# Building a minibinder around an exposed arginine on a haloarchaeal universal stress protein

The residue to look at first is an arginine. It sits on a helix of the target, a universal stress protein from Halobacteriales (the sequence may be one domain of it), and much of the binder's surface gathers around it. Acidic residues, a leucine and a tyrosine fill out the site, so a binder here has to handle charge and greasy contact side by side.

Structures and outcomes alike are a model's computed predictions; none of them has been measured.

Target sequence: MTVLAAVDGERDYDRVVAVGKDLAEAHDETLVVLHVMPDEEFADRQEKPDYYLDTAEEDARSTARRVVRATLGGFDGVEVAGEVGDVVETIIREAGYREARYIVAGGERRSPVGKALFGDVTQDLLLEATCPVVTVLRDRYEAEDRDA

Starting minibinder: SLAEKMIESTAEYAKIQANKDVEGAKKLIVKIREIEEELKDAINSGKEKNEDGFTRAELMAFYVLFIKHEAQLYVLIAQNSQ

In silico complex, binder last:
Amino acid sequence: MTVLAAVDGERDYDRVVAVGKDLAEAHDETLVVLHVMPDEEFADRQEKPDYYLDTAEEDARSTARRVVRATLGGFDGVEVAGEVGDVVETIIREAGYREARYIVAGGERRSPVGKALFGDVTQDLLLEATCPVVTVLRDRYEAEDRDA
Amino acid sequence: SLAEKMIESTAEYAKIQANKDVEGAKKLIVKIREIEEELKDAINSGKEKNEDGFTRAELMAFYVLFIKHEAQLYVLIAQNSQ
């Protein structure tokens, strides 16, 4: 079994990876850090010649690698993965294939109106995933995501 | 052929979902992953069409579909194995 951390690549340091590492170590398991390039982004990138699926998978893997390096400083006990497709369905497939104990994903804590908002991906994972989803809330450390 | 495999897999998928067939789902996942690899090989070949006449765009759409089928079979297994 493994812990699967799903990263969107929008930040270099990502608490999703840090929390995922802690959980994986607590269970004496590896951490898998996954980035999924949405298929619509892949379609946009295909405007360039010779941009194939394996090119996109390596780009997605490089995104995950960059986040791991920035967050953990190394790759001990960590596997990076890159995939292309529908983001939610691909995360569910990878969690199933790898027999993940947890999926770790990001969310946002905010609101002058009293709502915690999850990104669309995390909300869909909470409704569809069949293993526990650990949501890592981001707020004032990630000032760009704060309400205001 | 790849086309025949995809047609058979889709029919088998529908029966497995209707019957909540956990053991059938496990076997079908193996076949689906083989289909996914054939689709990836064709998409990465650089050819305009594969041997069945599908364009790369069509092959990519099938790839996305079979990822979804695989994911939903894992859902079925988890829901019916607890």

The arginine is the target's R93. In the starting model, the binder meets the site with its second and third helices. Binder E36 and E70 form salt bridges with R93, while binder Y74 covers R93, G96 and Y97. Further along, binder K40 pairs with the target's E57, and binder I43, M60 and Y63 rest against the target's L53. Binder N44 hydrogen-bonds to the target's backbone at L53 and D54.

Each trial below changes the parent, meaning the best design so far.

## Trial 1: Q to Y at position 72

Binder Q72, on helix 3, hydrogen-bonds to the target's E89. The replacement brings in a larger, aromatic side chain that still carries a polar hydroxyl.

The modelled interface improves by a large margin, and Y72 is carried forward. The new tyrosine hydrogen-bonds to the target's E128 instead of E89. A plausible reason is that tyrosine adds aromatic bulk without giving up hydrogen bonding to an acidic partner.

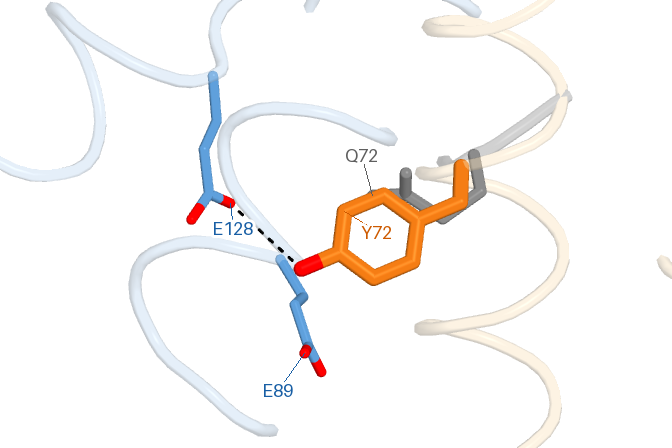
Q to Y at position 72, with the old side chain in gray, the new one in orange and the target's E89 and E128 in blue. Only one of the repeated predictions is pictured each time, with dashes for its possible hydrogen bonds; a bond that most other predictions lack is treated as absent in the text.

## Trial 2: E to K at position 37

Binder E37 is on helix 2 but has no lasting contact with the target. The replacement swaps a negative charge for a positive one.

This one is favored by the calculation, and K37 joins the parent. The lysine makes no lasting contact either, so the contacts do not explain the gain. The target is rich in acidic residues, and a more positive binder may simply suit it better at a distance.

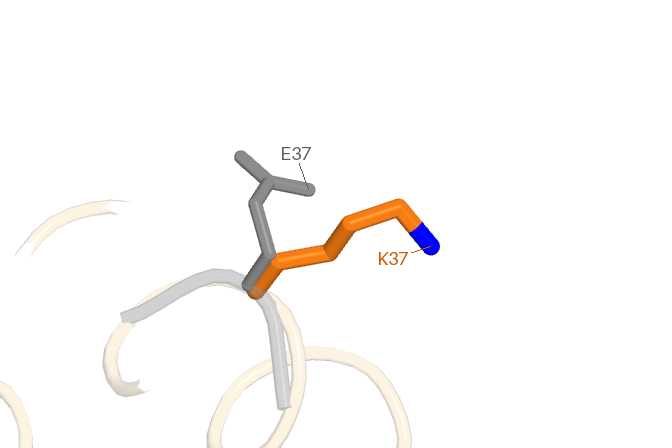
E to K at position 37, where no target residue is close enough to be drawn.

## Trial 3: K to I at position 68

Binder K68, on helix 3, lies against the target's E89. Isoleucine is greasy and uncharged.

The replacement is predicted to diminish binding greatly, so the parent stays as it was. The model settles on no reliable placement for this variant, which means its new contacts cannot be read. The likely problem is the loss of a positive charge beside an acidic residue.

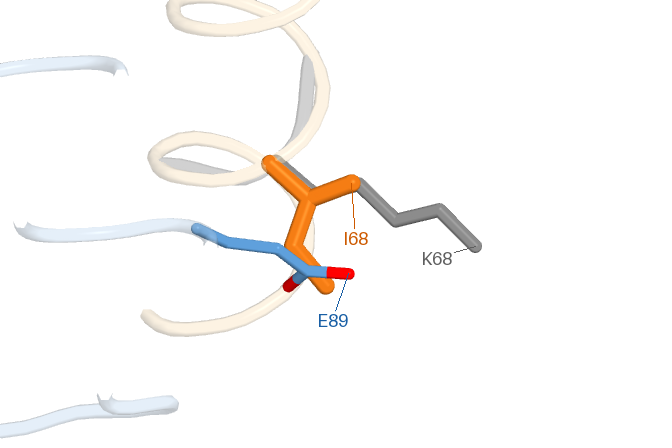
K to I at position 68, laid onto the earlier design's pose, with the target's E89.

## Trial 4: K to Y at position 68

The same lysine against the target's E89 is now replaced by tyrosine, which is large and aromatic, with a polar hydroxyl but no positive charge.

The calculation strongly disfavors it, and K68 remains in the parent. Y68 still lies against E89, so touching that residue is evidently not enough in the model. As with isoleucine, the missing positive charge is the simplest explanation.

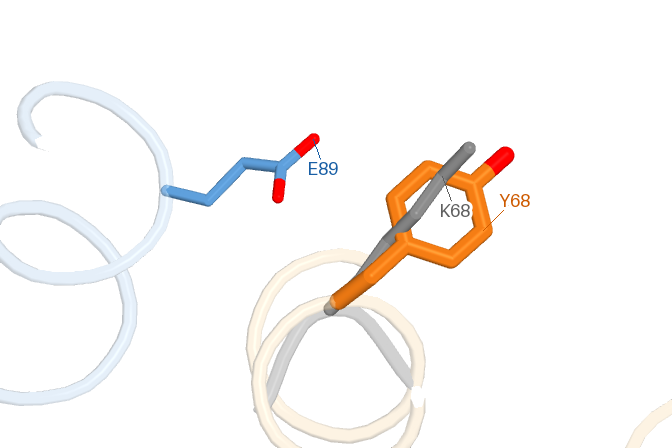
K to Y at position 68, with the target's E89.

## Trial 5: I to W at position 67

Binder I67, on helix 3, rests against the target's R93 in the parent. Tryptophan is also largely nonpolar, but much bigger.

The modelled interface deteriorates badly, and the parent keeps I67. No dependable pose emerges for the variant. Tryptophan's bulk may not fit the space that isoleucine occupies.

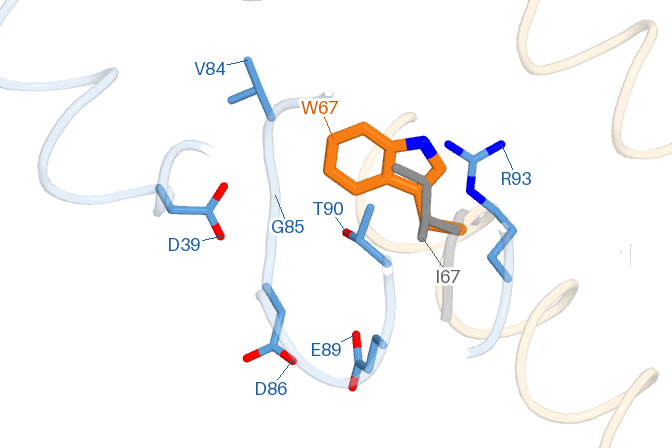
I to W at position 67, with the target's D39, V84, G85, D86, E89, T90 and R93.

## Trial 6: Y to H at position 74

Binder Y74, on helix 3, covers the target's R93, G96 and Y97. Histidine keeps an aromatic ring, though a smaller and more polar one.

It is expected to hurt binding severely, and the parent is unchanged. H74 still reaches R93, G96 and Y97, and binder K40 now also lies against the target's E57, so the list of contacts does not account for the loss. The smaller, more polar ring may be a poorer cover for this patch.

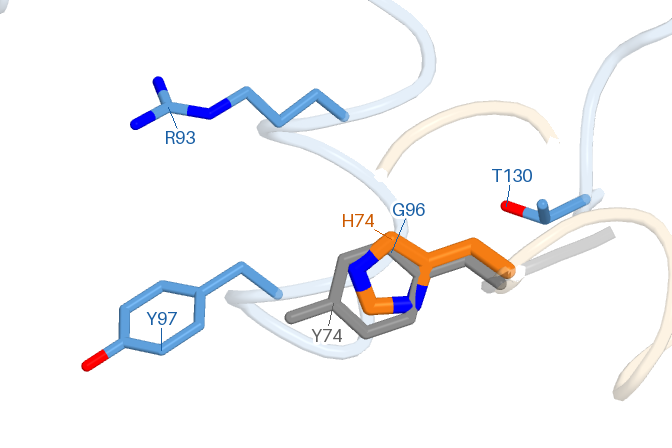
Y to H at position 74, with the target's R93, G96, Y97 and T130.

## Trial 7: Y to H at position 63

Binder Y63, also on helix 3, rests against the target's L53. The replacement again trades tyrosine for a smaller, more polar ring, this time beside a greasy residue.

A steep drop in binding is predicted, and Y63 stays in the parent. The variant has no pose worth trusting, so its contacts are unknown. Histidine probably offers L53 less nonpolar surface than tyrosine does.

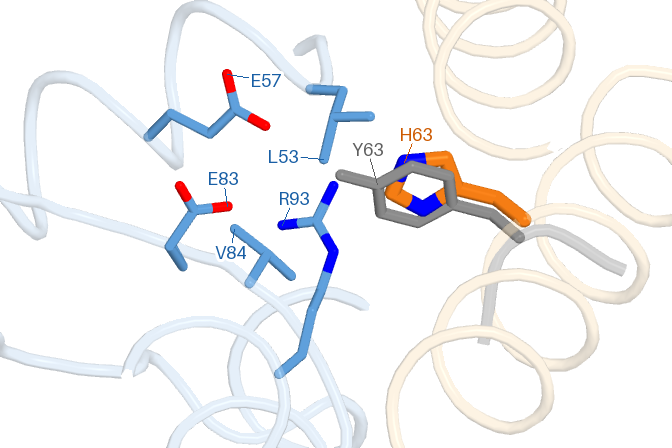
Y to H at position 63, with the target's L53, E57, E83, V84 and R93.

## Trial 8: Y to L at position 74

Back at binder Y74, which covers the target's R93, G96 and Y97, leucine offers a nonpolar side chain with no ring.

The calculation disfavors this replacement heavily, so the parent carries on with Y74. The model cannot place the variant with confidence. Leucine lacks the broad aromatic face of tyrosine, and together with the histidine result this hints that a large ring matters here.

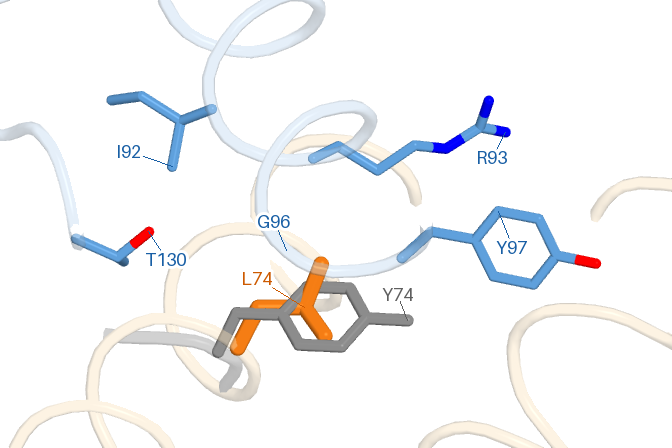
Y to L at position 74, laid onto the earlier design's pose, with the target's I92, R93, G96, Y97 and T130.

## Trial 9: R to L at position 33

Binder R33, on helix 2, rests against the target's Y97 but also sits near R93, a like charge. Leucine removes that clash of charges along with the arginine itself.

The modelled interface becomes much worse, and R33 is retained. L33 still touches Y97, and relieving the repulsion evidently does not pay for the change. Arginine's longer, charged side chain may suit the aromatic Y97 better than leucine does.

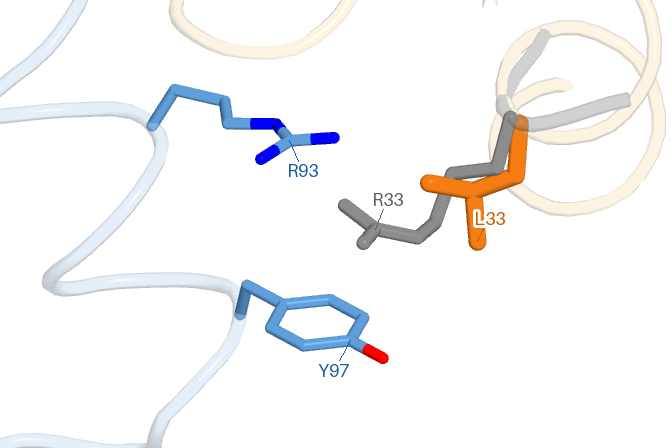
R to L at position 33, with the target's R93 and Y97.

## Trial 10: G to Q at position 46

Binder G46 lies in a loop and only grazes the target's Y52. Glutamine gives this position a long polar side chain where there was none.

The replacement is expected to hurt binding a great deal, and the parent keeps its glycine. Q46 makes the same marginal contact with Y52, so the interface offers no explanation. Glycine is uniquely small and flexible, and the loop may depend on that.

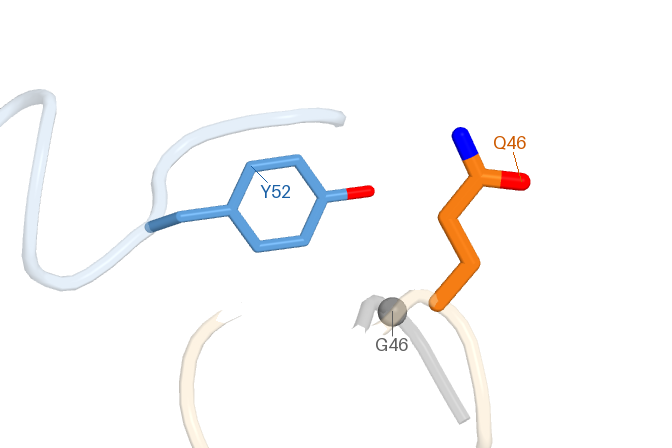
G to Q at position 46, with the target's Y52.

## Trial 11: E to D at position 70

Binder E70, on helix 3, lies against the target's R93 and forms a salt bridge with it. Aspartate has the same negative charge on a shorter side chain.

Binding is predicted to fall sharply, so E70 stays. The model finds no convincing pose for the variant. Since the charge is the same, the shorter reach is the likely culprit.

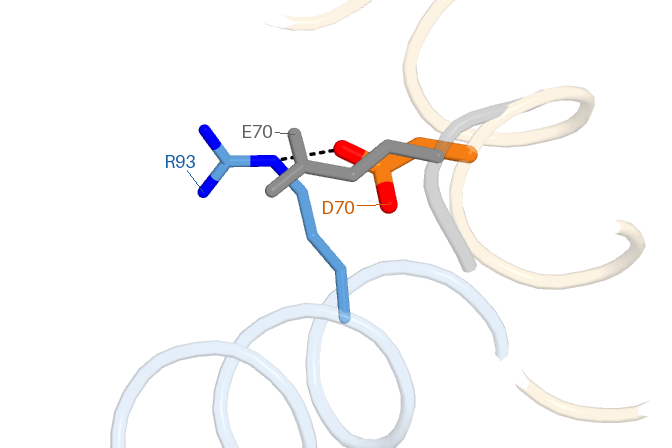
E to D at position 70, with the target's R93.

## Trial 12: A to K at position 11

Binder A11 is on helix 1, away from any lasting contact with the target. Lysine adds length and a positive charge.

The replacement is predicted to boost binding, and K11 enters the parent. It makes no lasting contact, so again the modelled contacts leave the gain unexplained. As at position 37, added positive charge may favor approach to an acidic target.

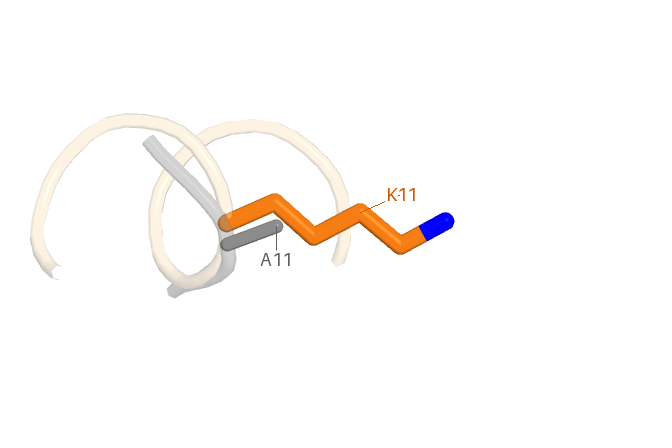
A to K at position 11, where no target residue is close enough to be drawn.

## Trial 13: E to K at position 36

Binder E36, on helix 2, forms a salt bridge with the target's R93. Lysine reverses the charge.

The calculation sees essentially no change, and the parent keeps E36. K36 now sits near R93 as a like charge. Elsewhere, binder K40 gains a salt bridge with the target's D54, and binder I67 touches E89. Those gains may offset the lost salt bridge.

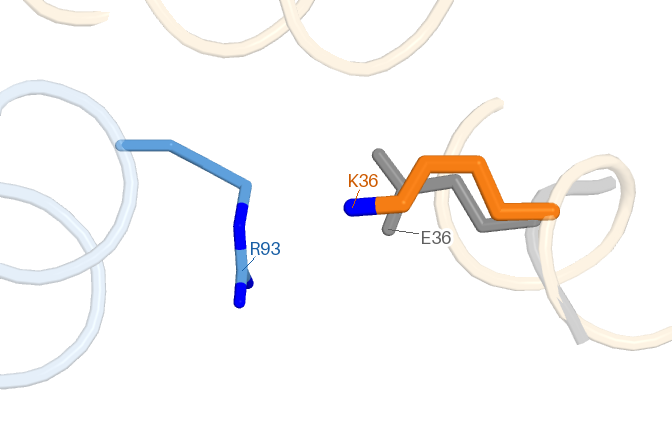
E to K at position 36, with the target's R93.

## Trial 14: R to K at position 33

Binder R33 rests against the target's Y97, with R93 close by. Lysine keeps the positive charge but not arginine's broad, flat end group.

The modelled interface deteriorates, and the parent holds on to R33. K33 keeps its contact with Y97 and is no longer listed close to R93. Lysine's slimmer end group may cover the tyrosine less well, and keeping the charge could be why the loss is smaller than with leucine.

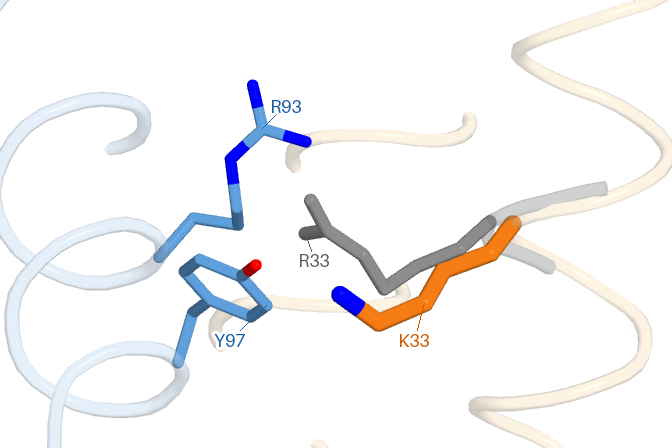
R to K at position 33, with the target's R93 and Y97.

## Trial 15: Y to W at position 63

Binder Y63 rests against the target's L53. Tryptophan supplies a larger aromatic side chain.

It is disfavored by the calculation, so Y63 remains. W63 still meets L53 and adds a hydrogen bond to the target's backbone at V84, but binder M60 loses its contacts with L53 and V84. The extra bulk probably crowds out the methionine.

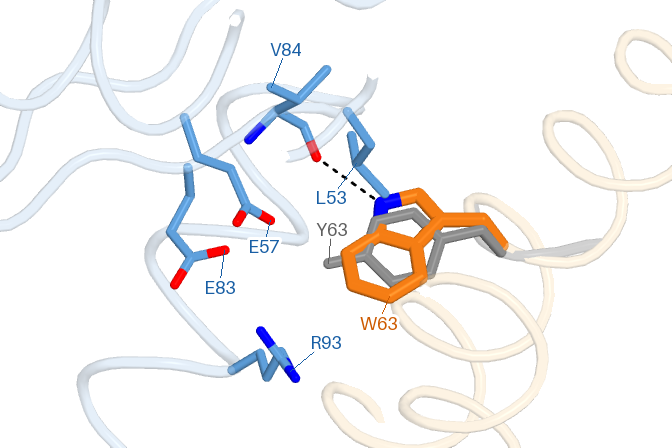
Y to W at position 63, with the target's L53, E57, E83, V84 and R93.

## Trial 16: I to L at position 67

Binder I67 rests against the target's R93. Leucine has the same size and greasiness, but branches differently.

Binding is expected to suffer greatly, and the parent stands. L67 still touches R93, so the contacts do not show why. Given the tryptophan result too, this spot may be sensitive to side-chain shape as well as size.

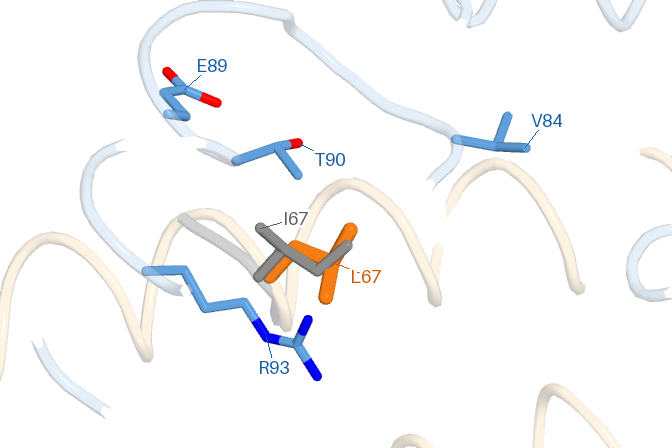
I to L at position 67, with the target's V84, E89, T90 and R93.

## Where the design ends up

The overall best is the parent from trial 12, carrying Y72, K37 and K11. Its predicted binding is far stronger than the starting design's, and the model is confident in its interface.

Final minibinder: SLAEKMIESTKEYAKIQANKDVEGAKKLIVKIREIEKELKDAINSGKEKNEDGFTRAELMAFYVLFIKHEAYLYVLIAQNSQ

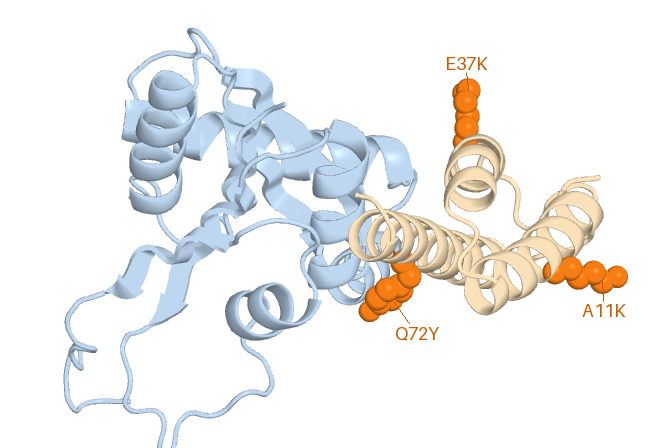
The whole final complex, with the target in pale blue, the binder in pale orange and the side chains that differ from the start as orange spheres.

## What this target wants from a binder

The predictions favor a binder that answers the target's R93 with a negative charge of the right length. Glutamate at position 70 does this, and even aspartate is predicted to fail there. Position 36 is more forgiving, since reversing its charge changes little.

Beside R93, the Y97 patch favors a full-sized tyrosine at position 74 and an arginine at position 33. Leucine falls short at both, and so do the closer substitutes, histidine at 74 and lysine at 33. Position 67 favors isoleucine specifically: both a bulkier and a similarly sized greasy residue are predicted to do much worse.

Near the target's E89, position 68 favors lysine, and uncharged replacements are best avoided. Toward E128, tyrosine at position 72 is the strongest single gain seen here. Against L53, tyrosine at position 63 looks like the right size, with histidine too small and polar and tryptophan likely to displace M60.

Outside the contacts, lysines at positions 37 and 11 are favored, perhaps through overall charge, though that remains a guess. Glycine at loop position 46 is best left alone, at least in preference to glutamine. Binder K40, I43, N44 and M60 also touch the site in the model, but none was replaced, so their importance is untested.